The glycine cleavage system H protein from a Bacillota bacterium presents a chemically mixed site, where the hydrophobic side chains of Leu38, Phe39 and Val63 lie among glutamates and aspartates. A binder has to cover those nonpolar patches while accommodating nearby charges that are costly to strip of water. The structures and binding effects described here were all computed, not measured.

Target sequence: MYPEELNYHKEHTWVKKEGNEALIGITKYAVEQLGEILFVEMPDEDDDIEKGEEFGVVESSKVASDLIAPISGELLEINEDVEDDPDLLSEAPYDSWIIKVKIEDEEEFESLLESKDYKAQLD

Starting nanobody (VHH) sequence: QVQLQESGGGLVQPGGSLRLSCAASGSDFSFDIMGWYRQAPGKQRELVAAIRSDGKTRYADSVKGRFTISRDNAKNTVYLQMNSLKPEDTAVYYCTAVDYSIRELYWGQGTQVTVSS

Here is the predicted structure of the unmutated complex.
């Protein structure tokens, strides 16, 4: 299930746009590939978020996987609930945003995948 | 090859303490994550605590404030200090170690902890 109101990046991050801000998380597909999530490494408060580059790391019982930024932006907030309890990502991936950013480039947002296109590339 | 050896389990009265140790052999490098899982009879195995090589820790809610995980990277050893033990803590405790470079998760054979009067 991939909510139609969200936009997606090929590296399995989602974006929920809220005006000039956006919430960013990982998809159910990413959660299924990771297995049991043990730790989430958040970006530092001074970090720049750049599309296509890592902004954090998810560490599971199987692998460490980079979190790839779907859009560029100024980091506004990390979700400390997710940092303290990474199981939230597995339980409710679309309610468990990881970072909030101020959108720098609306064209980057417009280039993201819609739900149907994201689903089509998972095969 | 890598082997994990637990020690320190046993029988203890409620309110007591135990210290578990787990040494990894067969490897010259530190693991990315070391940890402890437990499994009580008739229950699913559950995470108790995990610790990264840099010392960041995670605990199950049921053990926060009572258990402390620590590690010695030079000895490839992880410890679990268990205080204020309850009958509900009775389980087999398994040591784990994760090596992301080869995507391996290692398990010990387990050590029994029994909390009973």

Residues are numbered sequentially along each chain, not by an antibody scheme. Each variant was made from, and compared with, the best design so far.

## Variant 1: Tyr100→Asn and Arg103→Met

In the binder's CDR3, Tyr100 lay against target Glu59, Lys62, Val63 and Ala64 and hydrogen-bonded to the Ser60 backbone, while Arg103 touched Val63. Replacing both gave a variant predicted to bind far worse, with no reliable pose. Asparagine may have been too small to replace the ring, but the two mutations could not be separated.

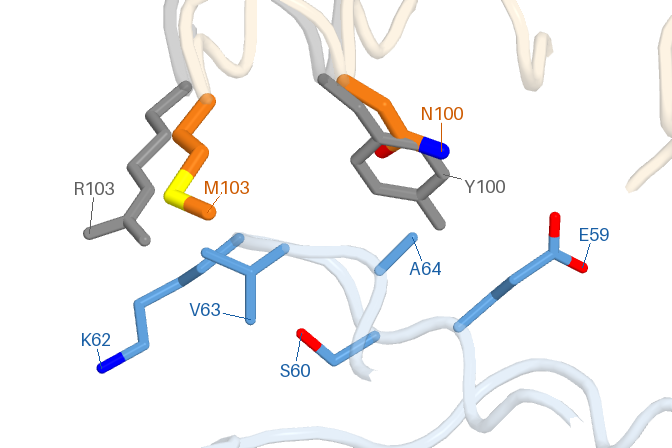
Tyr100→Asn and Arg103→Met laid onto the earlier pose near target Glu59, Ser60 and Lys62 to Ala64, with old side chains gray, new ones orange and target residues blue. These views use one predicted model apiece and draw its polar contacts as dashes; only those that persist from model to model count as bonds in the text.

## Variant 2: Ile33→Val

Ile33 of CDR1 rested on target Leu38 and Phe39. With valine there, predicted binding was about the same. The shorter side chain kept only Phe39, and binder Asp61 came near the like-charged target Asp85. Neither shift appeared to matter much, and isoleucine stayed.

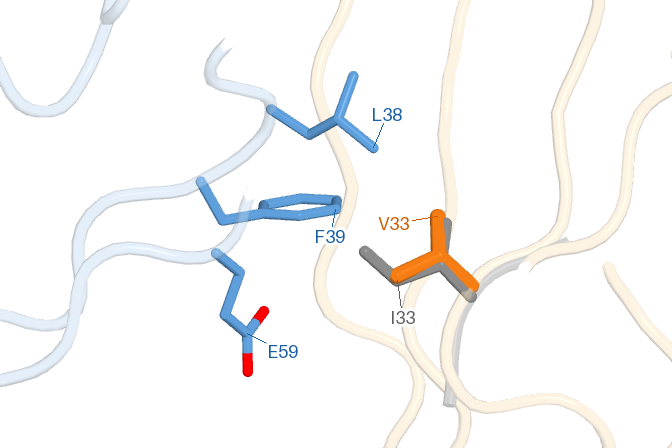
Ile33→Val beside target Leu38, Phe39 and Glu59.

## Variant 3: Ile51→Val

Ile51 of CDR2 only grazed target Phe39. Trimming it left predicted binding essentially unchanged. Valine made no lasting contact, suggesting that this position contributed little directly, and the mutation was not kept.

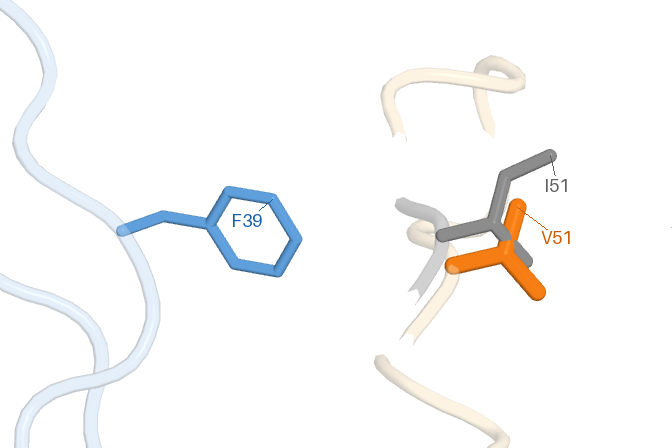
Ile51→Val near target Phe39.

## Variant 4: Lys56→Arg and Arg58→Lys

Both CDR2 residues lay on target Phe39. Lys56 also formed a salt bridge with Glu83, while Arg58 paired with Asp87, touched Pro86 and hydrogen-bonded to the backbone of Ile37 and Leu38. The exchange was predicted to bind better and was carried forward.

Arg56 stayed on Phe39 and traded its salt bridge for a hydrogen bond to the Val40 backbone. Lys58 kept the Asp87 and Ile37 bonds and lay across Leu38 and Phe39. Elsewhere, binder Arg52 gained a salt bridge with target Glu41, while binder Tyr37 and Arg103 lost their packing on Glu36 and Val63, respectively. The pair may have fitted the same charges more comfortably, though neither mutation could be credited alone.

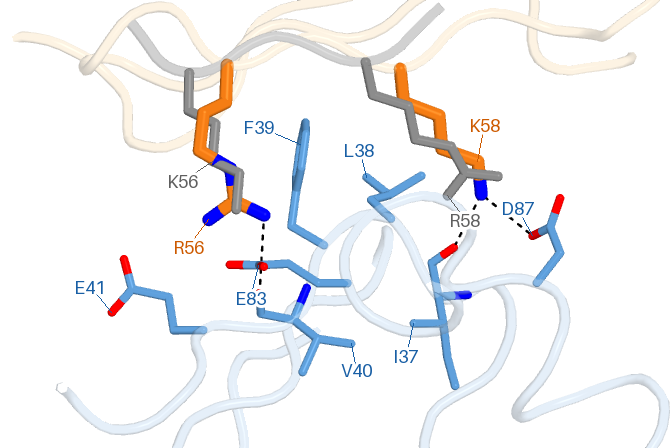
Lys56→Arg and Arg58→Lys with target Ile37 to Glu41, Glu83 and Asp87.

## Variant 5: Arg103→Glu

Binder Arg103 now had no stable partner on the target. Reversing its charge was predicted to improve binding, and this became the best design so far. Glu103 touched target Val63, but that contact hardly explained why an acid would be favored beside an acidic protein.

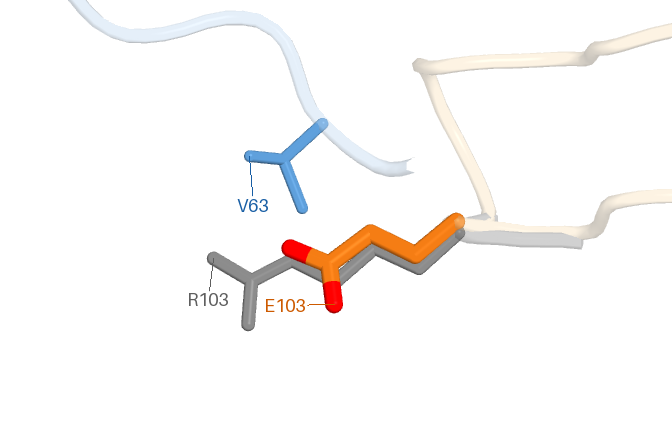
Arg103→Glu beside target Val63.

## Variant 6: Tyr100→Asp and Glu103→Met

Binder Tyr100 still spanned the target stretch from Glu59 to Ala64, and Glu103 touched Val63. This variant was predicted to bind much worse and could not be placed with confidence. Aspartate would remove the ring and bring negative charge near Glu59, although methionine may also have contributed.

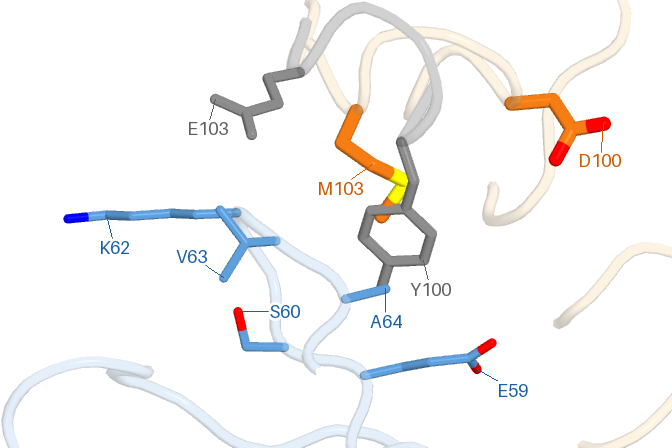
Tyr100→Asp and Glu103→Met laid onto the earlier pose near target Glu59, Ser60 and Lys62 to Ala64.

## Variant 7: Arg56→Met and Glu103→Tyr

Binder Arg56 lay on target Phe39 and hydrogen-bonded to the backbone at Val40 and Glu83, while Glu103 met Val63. The double mutant was predicted to bind worse. Met56 still covered Phe39 but could not donate those bonds, and Tyr103 found no lasting partner. Binder Ala50 also left Phe39, while Leu47 reached target Glu36. Lost hydrogen bonding was a plausible cause, though not an isolated one.

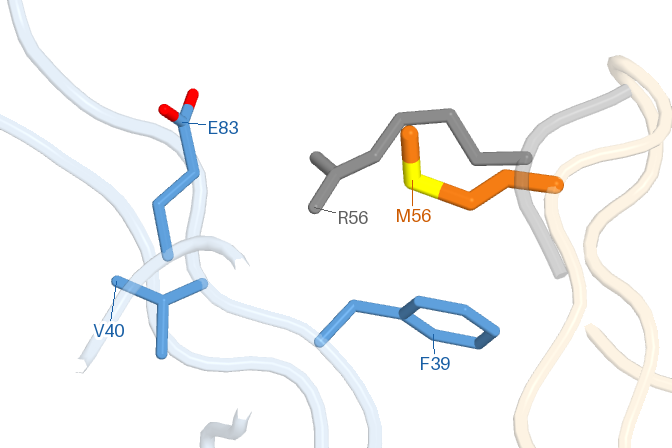
Arg56→Met with target Phe39, Val40 and Glu83.

## Variant 8: Arg52→Phe and Tyr100→Phe

Arg52 of CDR2 rested on target Phe39 and formed a salt bridge with Glu59, which binder Tyr100 also touched. With phenylalanine at both positions, predicted binding fell sharply and no dependable pose emerged. The loss of the charge, of the tyrosine hydroxyl, or of both could have been responsible.

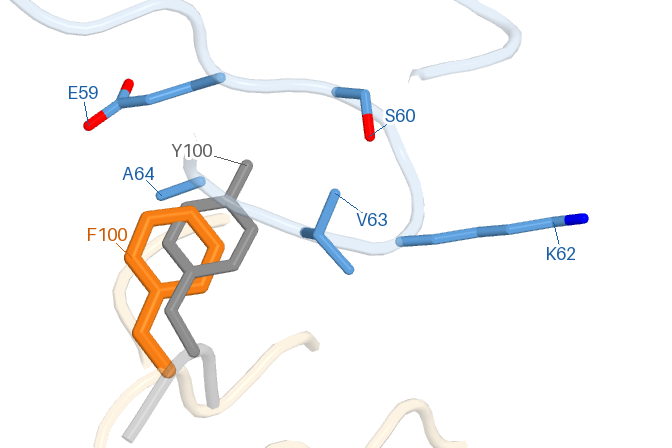
Tyr100→Phe laid onto the earlier pose near target Glu59, Ser60 and Lys62 to Ala64.

## Variant 9: Lys58→Asn and Tyr100→Val

Binder Lys58 linked target Asp87 with Ile37, Leu38 and Phe39, while Tyr100 bonded to Ser60 and covered its neighbors. The variant was predicted to bind far worse, its position on the target uncertain. Asparagine cannot form a salt bridge and valine has no side-chain donor, so both regions may have suffered.

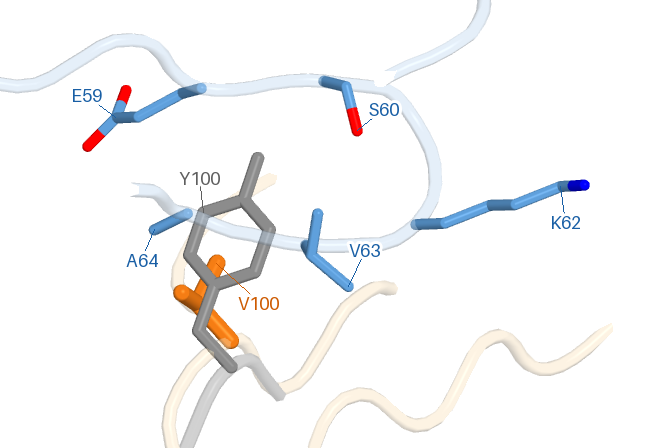
Tyr100→Val laid onto the earlier pose near target Glu59, Ser60 and Lys62 to Ala64.

## Variant 10: Arg56→Glu and Tyr100→Ser

These mutations replaced the binder's backbone-bonding partners for target Val40 and Ser60. Much worse binding was predicted, without a credible pose. Glutamate might have been repelled by target Glu83, and serine keeps a hydroxyl but lacks tyrosine's reach.

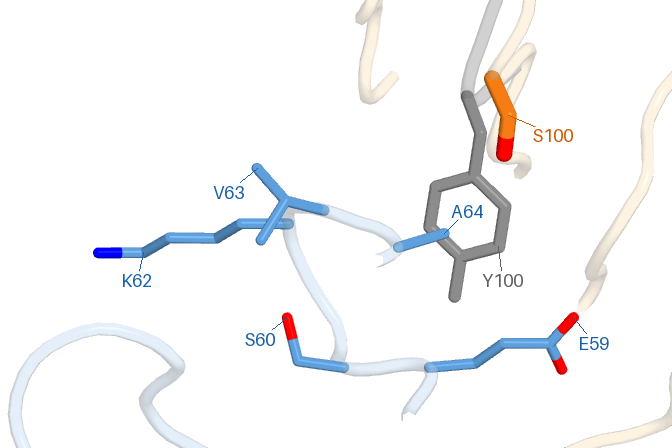
Tyr100→Ser laid onto the earlier pose near target Glu59, Ser60 and Lys62 to Ala64.

## Variant 11: Arg52→Phe and Lys58→Phe

Binder Arg52 and Lys58 both touched target Phe39 and paired with Glu59 and Asp87, respectively. The doubly aromatic variant was predicted to bind far worse and had no well-defined pose. Extra nonpolar surface apparently could not make up for leaving the acids unpaired, and the rings may also have been crowded.

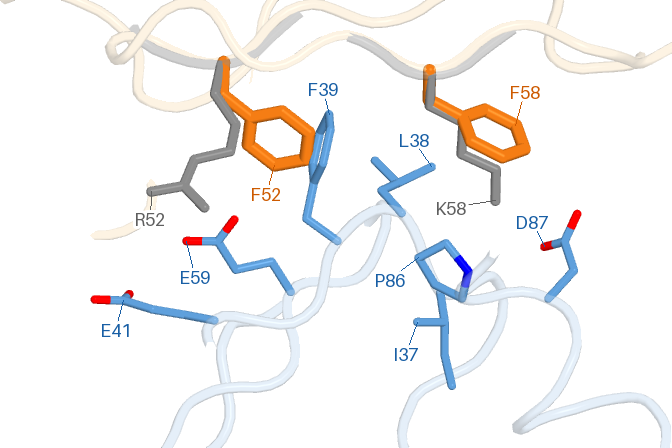
Arg52→Phe and Lys58→Phe laid onto the earlier pose near target Leu38, Phe39, Glu59 and Asp87.

## Variant 12: Ser30→Ile

Ser30 of CDR1 had no persistent contact with the target. Isoleucine made little difference to predicted binding. It too found no partner, presumably lying too far away, and serine was retained.

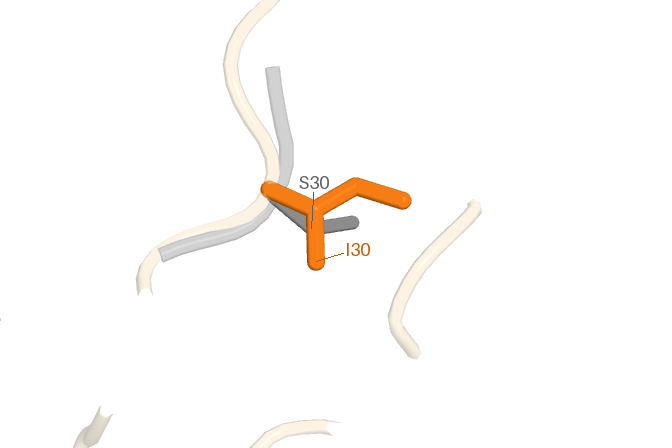
Ser30→Ile, with no target residue close enough to be drawn.

## Variant 13: Ala50→Ser and Thr57→Ser

In CDR2, Ala50 sat against target Phe39, which Thr57 only brushed. The variant was predicted to bind much worse, and its placement was unreliable. A hydroxyl at position 50 may have been costly to bury against the ring, or Ser57 may have loosened the loop, but the contacts did not explain so large an effect.

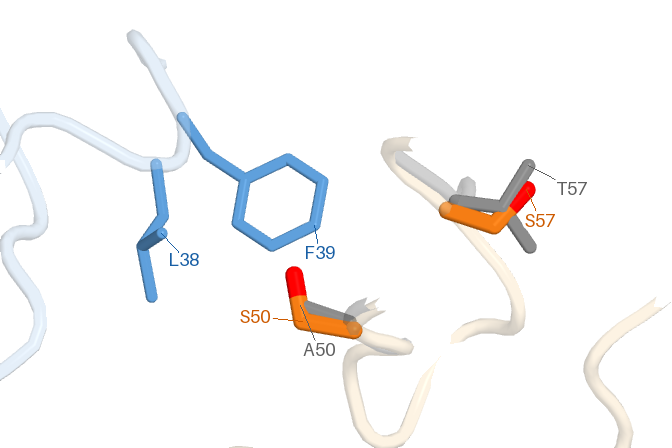
Ala50→Ser and Thr57→Ser laid onto the earlier pose near target Leu38 and Phe39.

## Variant 14: Val98→Ile and Ile102→Val

In CDR3, Val98 scarcely reached target Ser61, and Ile102 made no lasting contact. Together the mutations were predicted to bind better, and both were kept. Ile98 settled against Ser61, while Val102 stayed clear of the target. Binder Tyr37 regained its packing on target Glu36, and Tyr100 lost touch with Lys62. The longer side chain at 98 may have filled a gap, though it was never tested alone.

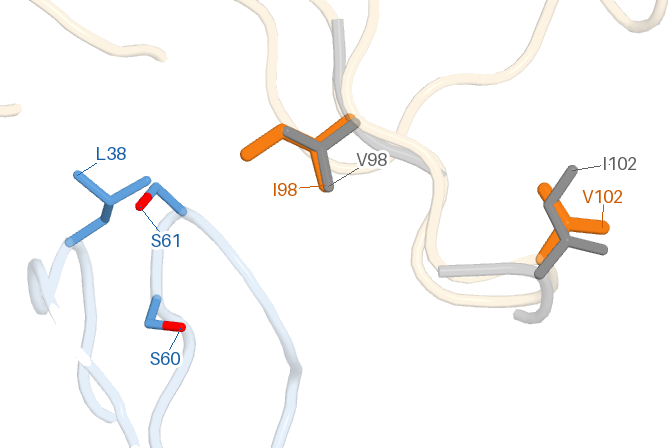
Val98→Ile and Ile102→Val near target Leu38, Ser60 and Ser61.

## Variant 15: Tyr100→Ile

Binder Tyr100 now lay against target Glu59, Val63 and Ala64 and still bonded to the Ser60 backbone. This single mutation was predicted to bind far worse. Isoleucine kept Glu59 and Ala64 but lost Val63 and the hydrogen bond, and binder Tyr37 disengaged from target Glu36. New contacts from binder Leu47 to Leu38 and from Arg56 to Glu41 did not compensate. Hydrophobicity alone thus seemed insufficient, consistent with every earlier replacement of this tyrosine.

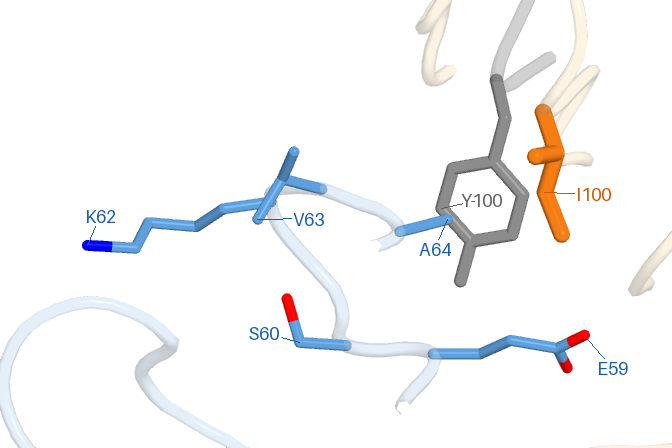
Tyr100→Ile with target Glu59, Ser60 and Lys62 to Ala64.

## Variant 16: Ile33→Leu and Arg52→Tyr

Binder Ile33 covered target Leu38 and Phe39, while Arg52 lay on Phe39 and formed salt bridges with Glu41 and Glu59. Predicted binding was far worse, and no trustworthy pose was found. Tyrosine cannot balance either glutamate's charge, a likely cost, although leucine's different branching may also have mattered.

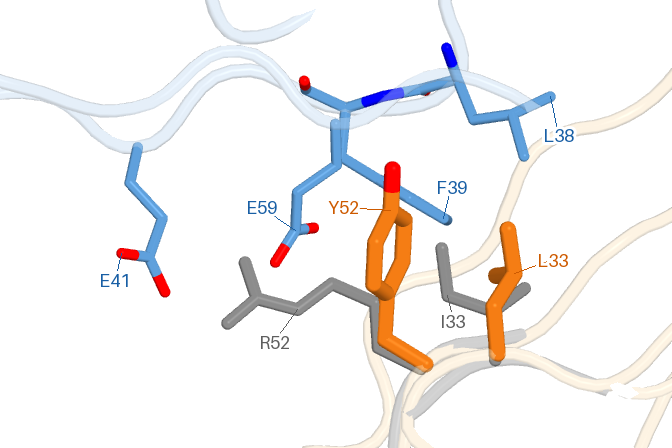
Ile33→Leu and Arg52→Tyr laid onto the earlier pose near target Leu38, Phe39, Glu41 and Glu59.

## What the target favors

The best design overall was variant 14, which carried Lys56→Arg, Arg58→Lys, Val98→Ile, Ile102→Val and Arg103→Glu. It was predicted to bind far better than the starting nanobody, through a confidently modelled interface.

Final sequence: QVQLQESGGGLVQPGGSLRLSCAASGSDFSFDIMGWYRQAPGKQRELVAAIRSDGRTKYADSVKGRFTISRDNAKNTVYLQMNSLKPEDTAVYYCTAIDYSVEELYWGQGTQVTVSS

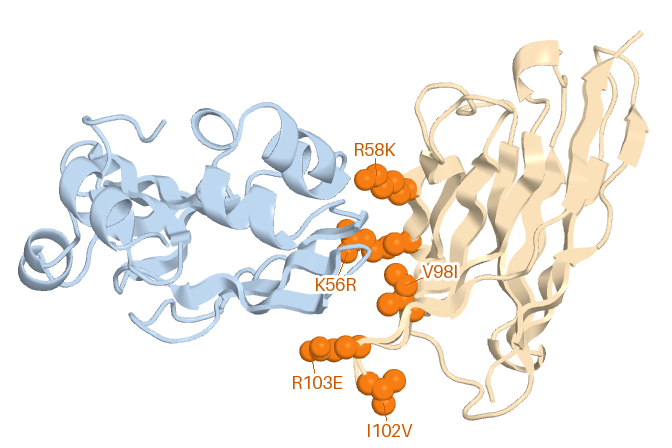
The final complex, with the target pale blue, the binder pale orange and side chains that differ from the start as orange spheres.

The predictions favored surrounding target Phe39 with two kinds of side chain. Binder Ile33 and Ala50 supplied nonpolar cover, with valine tolerated at 33. Arg52, Arg56 and Lys58 laid their long chains against the ring and offered charged tips to Glu41, Glu59, Asp87 and the target backbone. Framework Tyr37 added a hydrogen bond to target Glu36.

In CDR3, the predictions favored tyrosine at 100, combining broad packing with a bond to target Ser60, and Ile98 against Ser61 in company with Val102. Glutamate was preferred to arginine at 103 despite having no steady contact in the final model, so positive charge did not help everywhere.

The changes to avoid, by these predictions, were replacing Tyr100, removing positive charge at 52, 56 or 58, and placing serines at 50 and 57 together. Of these, only the tyrosine's importance was shown by a single mutation.